# Substitutions in a minibinder against a CobE/GbiG domain protein

The target is a CobE/GbiG C-terminal domain-containing protein from Comamonas.

Target sequence: MRYLFAGWGFQAGALSQSFESCWTQAHQRLESADSAPCRWTFALLASKSQTSAARALQDWARQIPGHIDWKTCAESEIAHIATPSHSARLQQRFATGSVAEALALQAGAALTHRRLLVLRTVSADRRATLAIAGLPLPTPFTPGVLP

Starting minibinder sequence: SKKLDEKDFLIDPKASPKELKKDLKKFKKQVEKDYDVDNLSEDNKMVASGVMYQFVTAANANRDKFESAKDWEKFGKAIEKLYKKLVFN

This is the structural model for those sequences.
């Protein structure tokens, strides 16, 4: 089982094609490890969880195979999470550079060694962002792992 | 019910093979004692996977300190067996 944590940022006008655009980009960058089953946590800001864009995200996500746990995070929970990506506007408001990256890291906080696996991606229409966190893929211990 | 916390099982990334083997036995014994390992919650499976990742990472980082290729392979098999038991049940 692989545990993956997606952080979603979006504007009020974000649509299914917004989410599909950044999902396709992020998923292509995600190292595809063998056919191991994945369990996803999708995180969004609590302040945006009751919007039409959030419902569009949830409706779009039903096409994704596997189980998805949904998590909302308060802005205070992510405000001080250091991120590689940033914008000046978000840095002024949240003391973090990327809501998507901060959400991914916060959603995986139970895993001390989680890292960003896919940095912030931006949809073609620029209405949605996505980042992915989790444990890096280790080489599995199998006969012949030792050189 | 009882929640696994990764902080209770932090593995020294510089641990010797002897220390790693002792730590793995301790973790296995504690989890089998305190939990129904055939019915772990999804949150507990996730935390267990994080602990097992620490063992893999520390073993890889200290591979040259294992006494032989057979010793290394035996330890790797022990890690994989426990990982499958806790996470893929």
């Amino acid at each position: 089982m692989r545990y993956l944590f997606a952080g979603w940022g979006f504007q009020a006008g974000a649509l299914s094609q917004s989410f599909e655009s950044c999902w396709t980009q992020a998923h292509q960058r995600l190292e595809s490890a063998d056919s191991a089953p994945c369990r996803w946590t999708f995180a969004l800001l609590a302040s945006k969880s009751q919007t039409s864009a959030a419902r569009a995200l949830q409706d779009w996500a039903r096409q994704i195979p596997g189980h998805i746990d949904w998590k909302t995070c308060a802005e205070s929970e992510i405000a001080h999470i250091a991120t590689p990506s940033h914008s000046a506007r978000l840095q002024q408001r949240f003391a973090t550079g990327s809501v998507a990256e901060a959400l991914a890291l916060q959603a995986g906080a139970a895993l001390t060694h989680r890292r960003l696996l896919v940095l912030r991606t931006v949809s073609a229409d620029r209405r949605a962002t996505l980042a992915i966190a989790g444990l890096p893929l280790p080489t599995p211990f199998t006969p012949g792992v030792l050189p | 019910s009882k929640k696994l916390d990764e902080k209770d099982f932090l593995i020294d990334p510089k641990a010797s093979p002897k220390e790693l083997k002792k730590d793995l036995k301790k973790f296995k014994k504690q989890v089998e004692k305190d939990y129904d390992v055939d019915n772990l919650s999804e949150d507990n499976k996730m935390v267990a996977s994080g602990v097992m990742y620490q063992f893999v990472t520390a073993a890889n980082a200290n591979r040259d300190k294992f006494e032989s290729a057979k010793d290394w392979e035996k330890f790797g098999k022990a890690i994989e067996k426990l990982y499958k038991k806790l996470v893929f049940n």

Every structure and binding outcome described here comes from computation, and none has been measured.

## Trial 1. Lys45Tyr

The Lys45Tyr variant is predicted to bind far less tightly than the baseline, here the starting design. Lys45, in the binder's second helix, only grazes target Tyr3, yet with tyrosine the binder has no reliable placement on the target. A rigid ring may not fit where a flexible chain does, although the contacts cannot establish this. Lys45 stays.

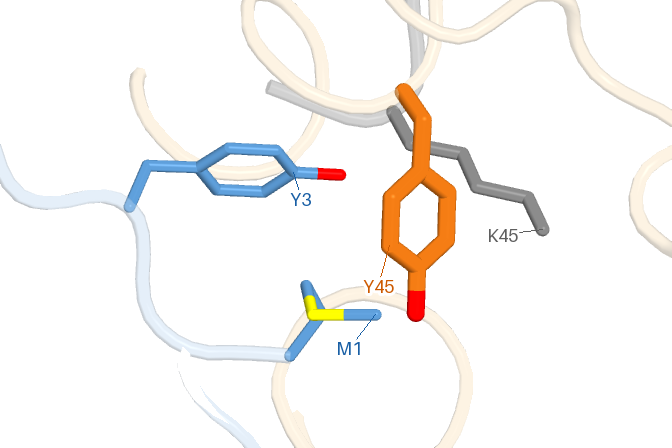
Lys45Tyr, with the old side chain in gray, the new one in orange, and target Met1 and Tyr3 in blue. Throughout, dashed lines are the polar contacts of just the one model drawn; the discussion ignores those that don't recur across predictions.

## Trial 2. Lys45Ser/Gln54Tyr

In predicted binding, the Lys45Ser/Gln54Tyr variant is severely impaired. Gln54, also in helix 2, rests against target His113 in the baseline, but the variant yields no dependable complex. Both a large and a small replacement for Lys45 now accompany this result, so the lysine itself may matter, though Tyr54 could also be responsible. Neither substitution is kept.

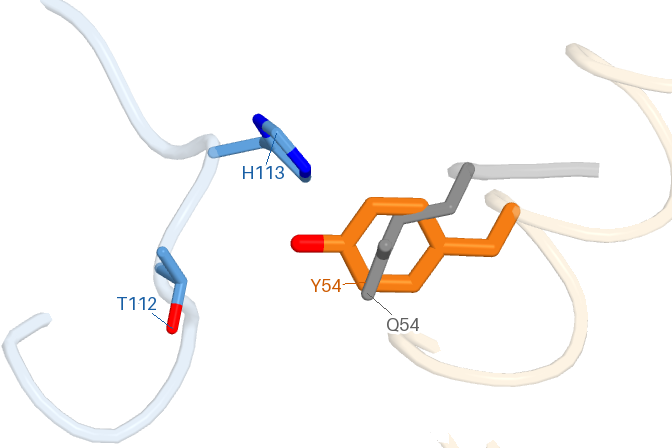
Gln54Tyr, shown with target Thr112 and His113.

## Trial 3. Ala69Asp/Tyr83Ser

Ala69Asp/Tyr83Ser is expected to leave binding about unchanged. Both positions lie in helix 3. Binder residue 69 has no lasting target contact in either form, and Ser83 gives up only a glancing touch on target Met1. Binder Glu6 also loses its hydrogen bond to target His113, and binder Phe88 leaves target Pro37, suggesting that these interactions are dispensable here. The baseline stands.

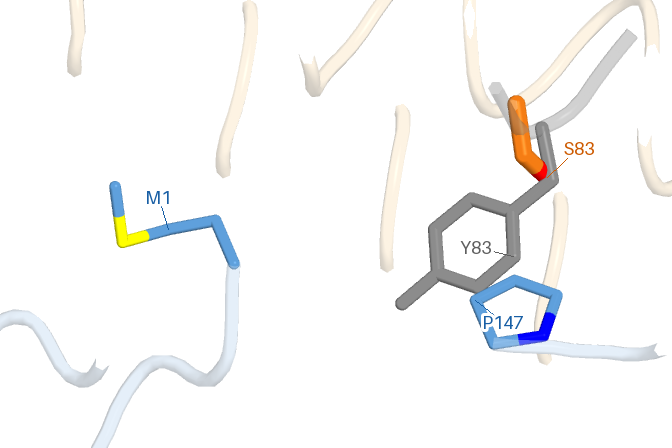
Tyr83Ser, shown with target Met1 and Pro147.

## Trial 4. Gln54Ala/Glu80Trp/Phe88Trp

With Gln54Ala/Glu80Trp/Phe88Trp in place, computed binding is much weaker than for the baseline. Alanine is too short to preserve the packing of Gln54 against target His113. In helix 3, Trp80 reaches target Val145 and Leu146, where glutamate had no stable partner, and residue 88 moves from target Met1 and Pro37 to Pro147. New hydrophobic contacts evidently do not guarantee a gain. No single substitution can be blamed, and all are discarded.

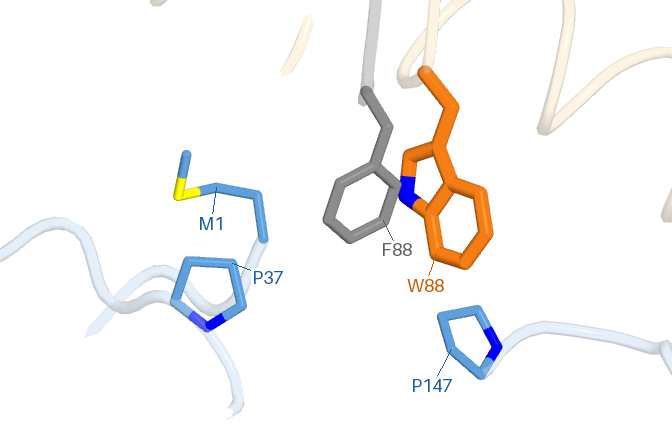
Phe88Trp, shown with target Met1, Pro37 and Pro147.

## Trial 5. Glu42Tyr/Ala69Val/Glu80Leu

The Glu42Tyr/Ala69Val/Glu80Leu variant is predicted to bind less tightly than the baseline. Glu42, in helix 2, forms a hydrogen bond with target Tyr3 and a salt bridge with target Arg39. Tyr42 lies against both and adds a hydrogen bond to target Asp69, but cannot pair charges with the arginine. Binder Val69 stays clear of the target, while Leu80 meets target Phe141 and binder Val56 loses it. The missing salt bridge is a plausible cost, and the set is dropped.

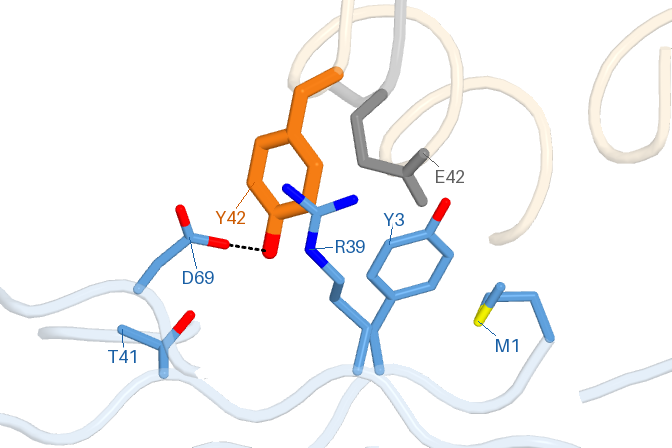
Glu42Tyr, shown with target Met1, Tyr3, Arg39, Thr41 and Asp69.

## Trial 6. Ser49Glu/Tyr53Phe/Glu73Gln

Modelled binding of the Ser49Glu/Tyr53Phe/Glu73Gln variant is greatly impaired. In helix 2, Glu49 sits against target Tyr3 as serine did, but brings bulk and a charge that may be costly to bury. Phe53 retains the tyrosine's contacts with target His113, Leu135 and Pro136 while losing Pro138. Gln73, in helix 3, newly brushes target Leu146, and binder Phe88 loses target Pro37. The helix 2 changes seem the likelier causes, though neither is isolated. None is carried forward.

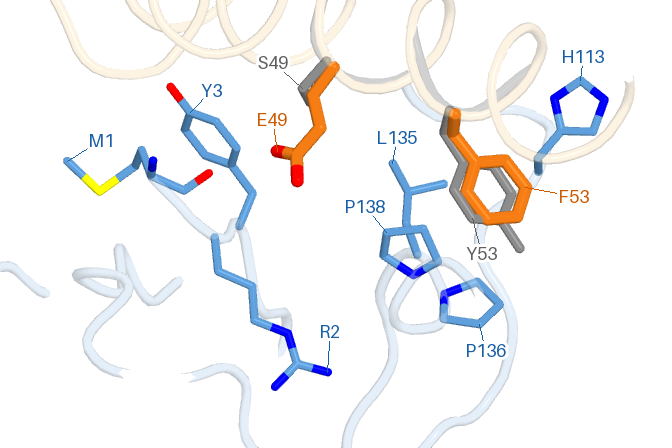
Tyr53Phe and Ser49Glu, shown with target Met1, Arg2, Tyr3, His113, Leu135, Pro136 and Pro138.

## Trial 7. Glu6Pro/Glu80Asp/Tyr83Pro

Glu6Pro/Glu80Asp/Tyr83Pro weakens predicted binding. From a binder loop, Glu6 hydrogen-bonds to target His113 and to the backbone and side chain of Thr112. Proline has no polar side chain and merely skims target Ala110 and Thr112. Neither Asp80 nor Pro83 holds the target, and the latter may distort helix 3. New hydrogen bonds from binder Asn60 and Trp72 to the target backbone, at Thr139 and Thr142 respectively, apparently do not compensate. The baseline is retained.

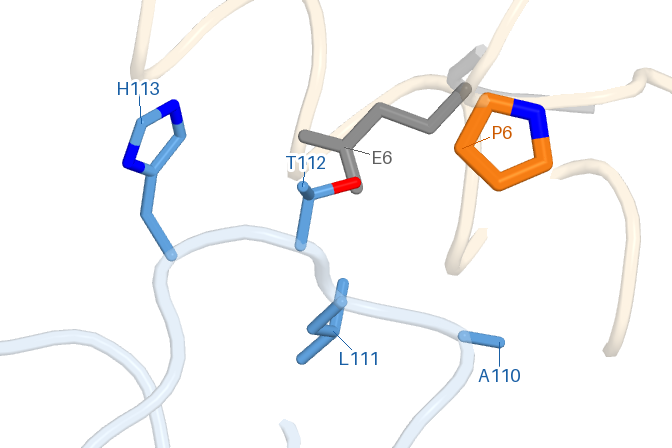
Glu6Pro, shown with target Ala110, Leu111, Thr112 and His113.

## Trial 8. Met46Leu

With Met46Leu in place, binding is expected to be weaker than for the baseline. Either side chain projects from helix 2 onto the hydrophobic patch of target Tyr3, Phe5 and Leu111, but with leucine, binder Glu42 loses its hydrogen bond to Tyr3. Branched leucine probably follows this surface less well than slender, flexible methionine, disturbing the neighboring polar contact. Met46 stays.

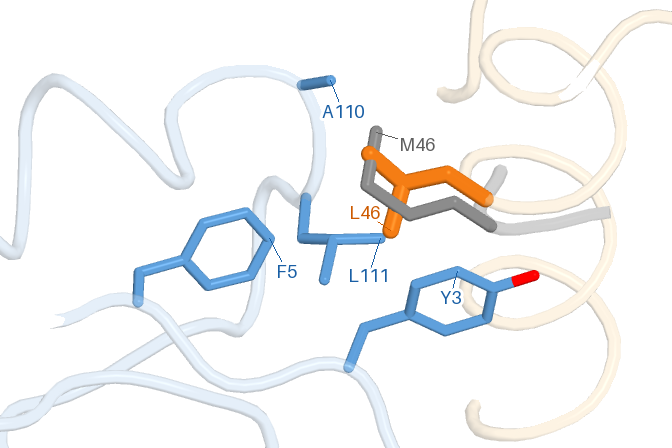
Met46Leu, shown with target Tyr3, Phe5, Ala110 and Leu111.

## Trial 9. Arg63Lys/Trp72Tyr

The Arg63Lys/Trp72Tyr variant is predicted to bind more tightly than the baseline. Residue 63, in helix 2, keeps its positive charge and has no persistent target contact before or after. In helix 3, Tyr72 lies against target Phe141 just as tryptophan did. The smaller ring may fit more comfortably, but the contacts do not explain the gain or assign it to either substitution. Both enter the baseline.

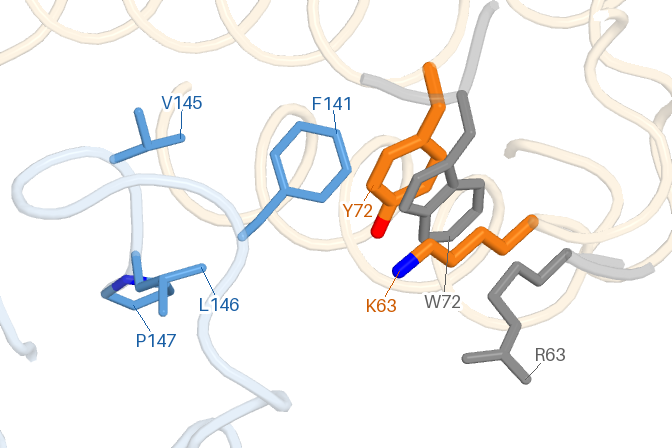
Trp72Tyr and Arg63Lys, shown with target Phe141, Val145, Leu146 and Pro147.

## Trial 10. Val56Thr/Glu73Gln/Phe75Leu

In computed binding, the Val56Thr/Glu73Gln/Phe75Leu variant is improved. Val56, in helix 2, contacts target Pro138, Phe141 and Leu146, whereas the similarly sized but more polar threonine keeps only Phe141. Helix 3 residues 73 and 75 have no consistent target partner in either design.

Elsewhere, binder Glu42, Tyr53 and Asn60 gain packing against target Tyr3, His113 and Thr139 respectively, while Tyr53 loses a hydrogen bond to the backbone of target Pro136. This suggests that helix 2 settles better along its length. The substitutions share the credit and join the baseline together.

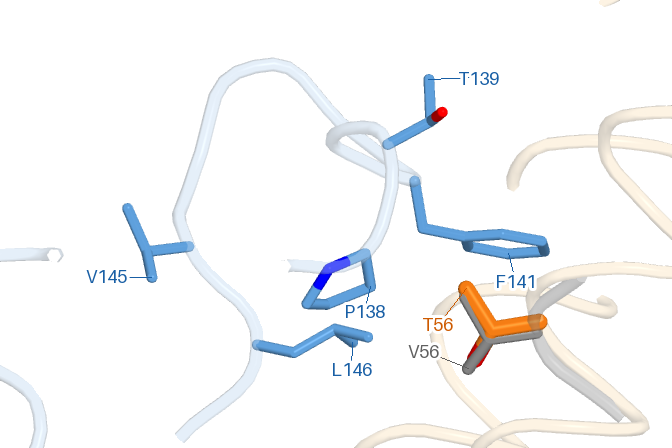
Val56Thr, shown with target Pro138, Thr139, Phe141, Val145 and Leu146.

## Trial 11. Met46Leu/Glu80Phe

Met46Leu/Glu80Phe sharply weakens modelled binding. Leu46 again keeps methionine's partners, and Phe80 reaches target Phe141, which glutamate did not. The binder shifts: its Tyr83 also meets Phe141, its Tyr53 trades target Pro138 for Pro140, and its Glu42 loses both packing and hydrogen bonding to target Tyr3. Leucine alone is unfavorable in trial 8, and the added ring may compound this by drawing the binder out of position. The pair is discarded.

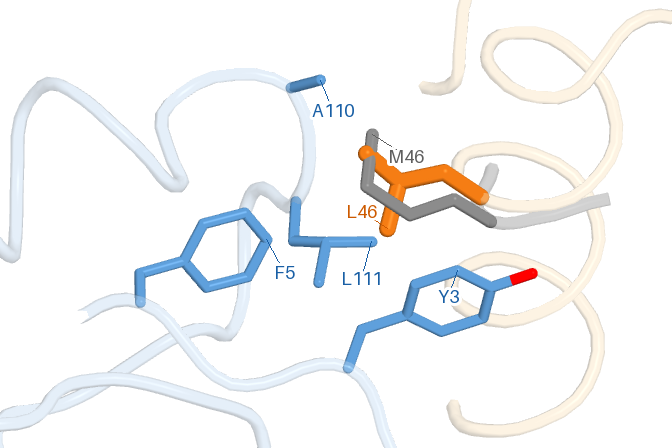
Met46Leu, shown with target Tyr3, Phe5, Ala110 and Leu111.

## Trial 12. Glu80Ser/Tyr83Phe

With Glu80Ser/Tyr83Phe in place, predicted binding is weaker than for the baseline. Binder Tyr83 now hydrogen-bonds to the backbone of target Met1, and phenylalanine, lacking the hydroxyl, loses that contact. Ser80 gains only a faint touch on target Phe141. The lost bond is a reasonable explanation and fits trial 3, where tyrosine makes no such bond and is replaced without evident cost. The baseline stands.

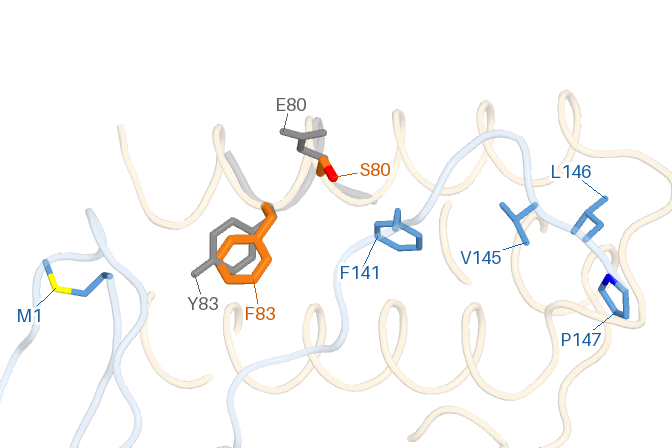
Glu80Ser and Tyr83Phe, shown with target Met1, Phe141, Val145, Leu146 and Pro147.

## Trial 13. Phe88Leu

The Phe88Leu variant is expected to bind more tightly than the baseline. Near the end of helix 3, Phe88 contacts target Met1 and Pro37, while leucine keeps Met1 alone. The gain belongs to this substitution, though no added contact accounts for it. A smaller aliphatic side chain may sit more easily beside the methionine, consistent with the poor result for the Trp88 variant in trial 4. Leu88 is carried forward.

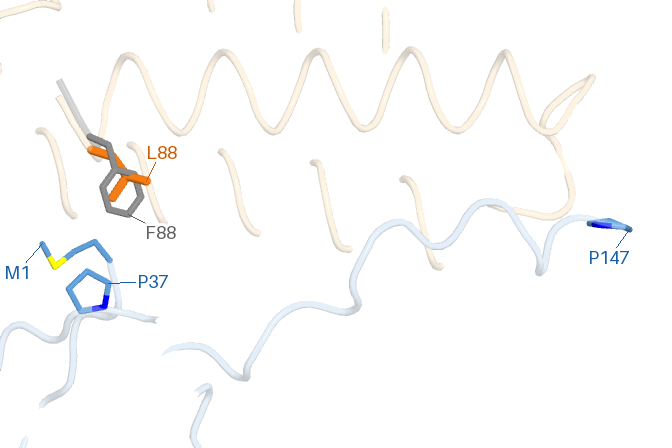
Phe88Leu, shown with target Met1, Pro37 and Pro147.

## Trial 14. Gly76Phe

Predicted binding of the Gly76Phe variant is impaired. Gly76, in helix 3, lies just within reach of target Phe141. Phe76 instead meets target Pro147, as does binder Tyr72, and the binder moves. Its Glu42, Tyr53 and Ala59 lose their packing against target Tyr3, Pro138 and Phe141 respectively. Glycine probably leaves room for the target's ring that a large side chain takes away. Gly76 stays.

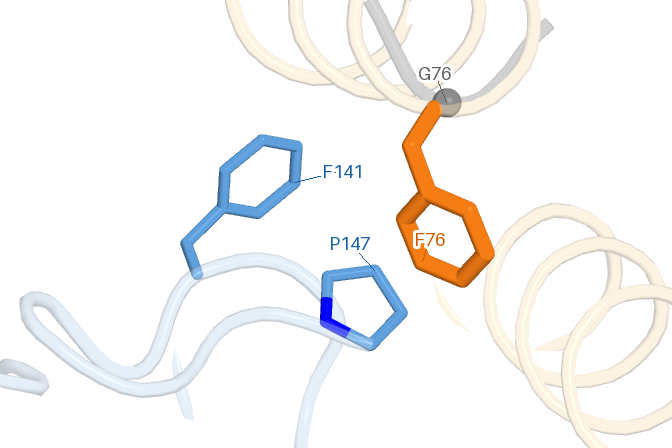
Gly76Phe, shown with target Phe141 and Pro147.

## Trial 15. Ser49Ala/Ala59Met

Ser49Ala/Ala59Met greatly weakens computed binding. Ala49 preserves serine's contact with target Tyr3. Further along helix 2, Ala59 nestles against target Phe141, but the longer methionine finds no stable partner. Binder Val87 gains target Tyr3, while Glu42 loses its hold on that residue and Tyr53 leaves target Pro138. Methionine may be too large for the site, although loss of the serine hydroxyl could also contribute. Neither is kept.

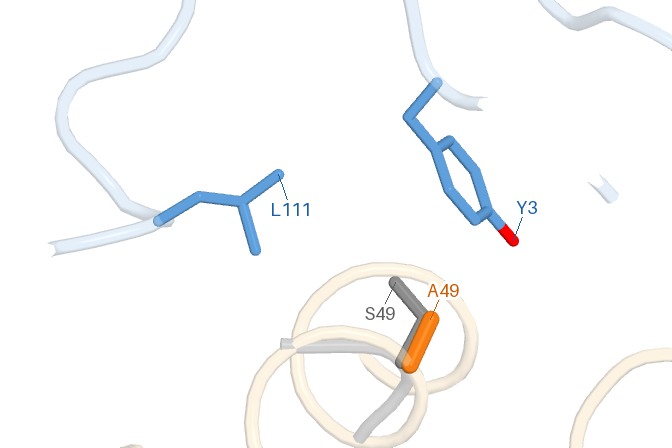
Ser49Ala, shown with target Tyr3 and Leu111.

## Trial 16. Met46Ala/Tyr72Glu/Tyr83Ile

With Met46Ala/Tyr72Glu/Tyr83Ile in place, binding is predicted to be far weaker than for the baseline. No trustworthy bound arrangement emerges, so only the old contacts offer clues. The substitutions shorten the side chain covering target Tyr3, Phe5 and Leu111, put a charge in place of the ring against target Phe141 and Leu146, and remove the tyrosine bonded to target Met1. Any of these could be damaging, and all are dropped.

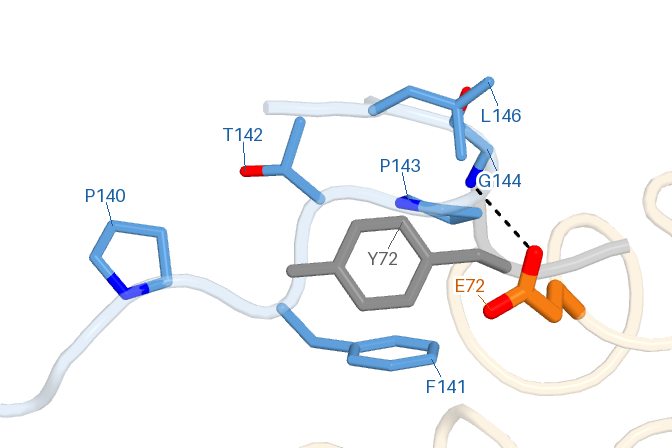
Tyr72Glu, shown with target Pro140, Phe141, Thr142, Pro143, Gly144 and Leu146.

## Trial 17. Glu42Ala/Asp64Glu/Glu80Leu

The Glu42Ala/Asp64Glu/Glu80Leu variant is modelled as binding less tightly than the baseline. Ala42 scarcely reaches target Arg39, forfeiting the salt bridge and the hydrogen bond to target Tyr3. Residue 64, in helix 2, loses a marginal contact with target Pro147, and Leu80 lacks the packing that Glu80 now makes against target Phe141. As in trial 5, removal of the Glu42 carboxylate is a likely cause, but both trials also contain Glu80Leu. The baseline is retained.

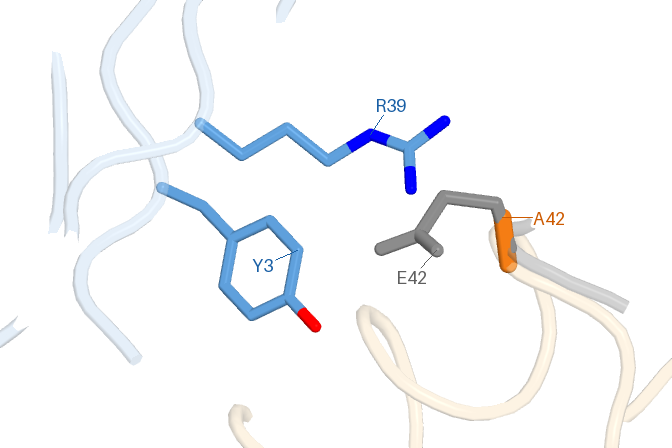
Glu42Ala, shown with target Tyr3 and Arg39.

## The resulting design

The best design is that of trial 13, which carries Val56Thr/Arg63Lys/Trp72Tyr/Glu73Gln/Phe75Leu/Phe88Leu. It is predicted to bind far better than the starting design, and its interface is modelled with confidence.

Final sequence: SKKLDEKDFLIDPKASPKELKKDLKKFKKQVEKDYDVDNLSEDNKMVASGVMYQFTTAANANKDKFESAKDYQKLGKAIEKLYKKLVLN

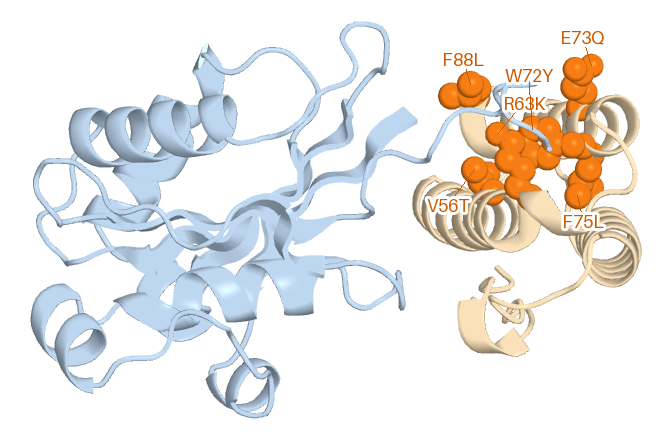
The whole final complex, with the target in pale blue, the binder in pale orange and the side chains that differ from the start as orange spheres.

## What this target wants from a binder

Along binder helix 2, the predictions favor a carboxylate at 42 for target Tyr3 and Arg39, and flexible methionine at 46 for target Tyr3, Phe5 and Leu111. They also favor keeping Lys45, small Ser49, aromatic Tyr53 and polar Gln54, along with Glu6 in the loop facing target Thr112 and His113. Among these, only positions 45 and 46 are tested singly.

Target Phe141 is surrounded by binder Thr56, Ala59, Tyr72, Ile79 and Glu80. The favored arrangement combines an aromatic ring at 72 with small residues at 56, 59 and 76. In the final model, binder Asn60 and Lys63 hydrogen-bond to the same target loop, and Ala69 and Gln73 lie against it. At target Met1, the predictions favor a hydrogen-bonding tyrosine at binder position 83 and aliphatic side chains at 87 and 88.

They disfavor tyrosine at 45, leucine at 46 and a bulky ring at 76. On the less direct evidence of combined substitutions, they also disfavor a long side chain at 59, aromatics at 80, proline at 6 or 83, and negative charge at 49 or 72. Overall, modest reductions in side-chain size that preserve the polar anchors fare better than added hydrophobic bulk.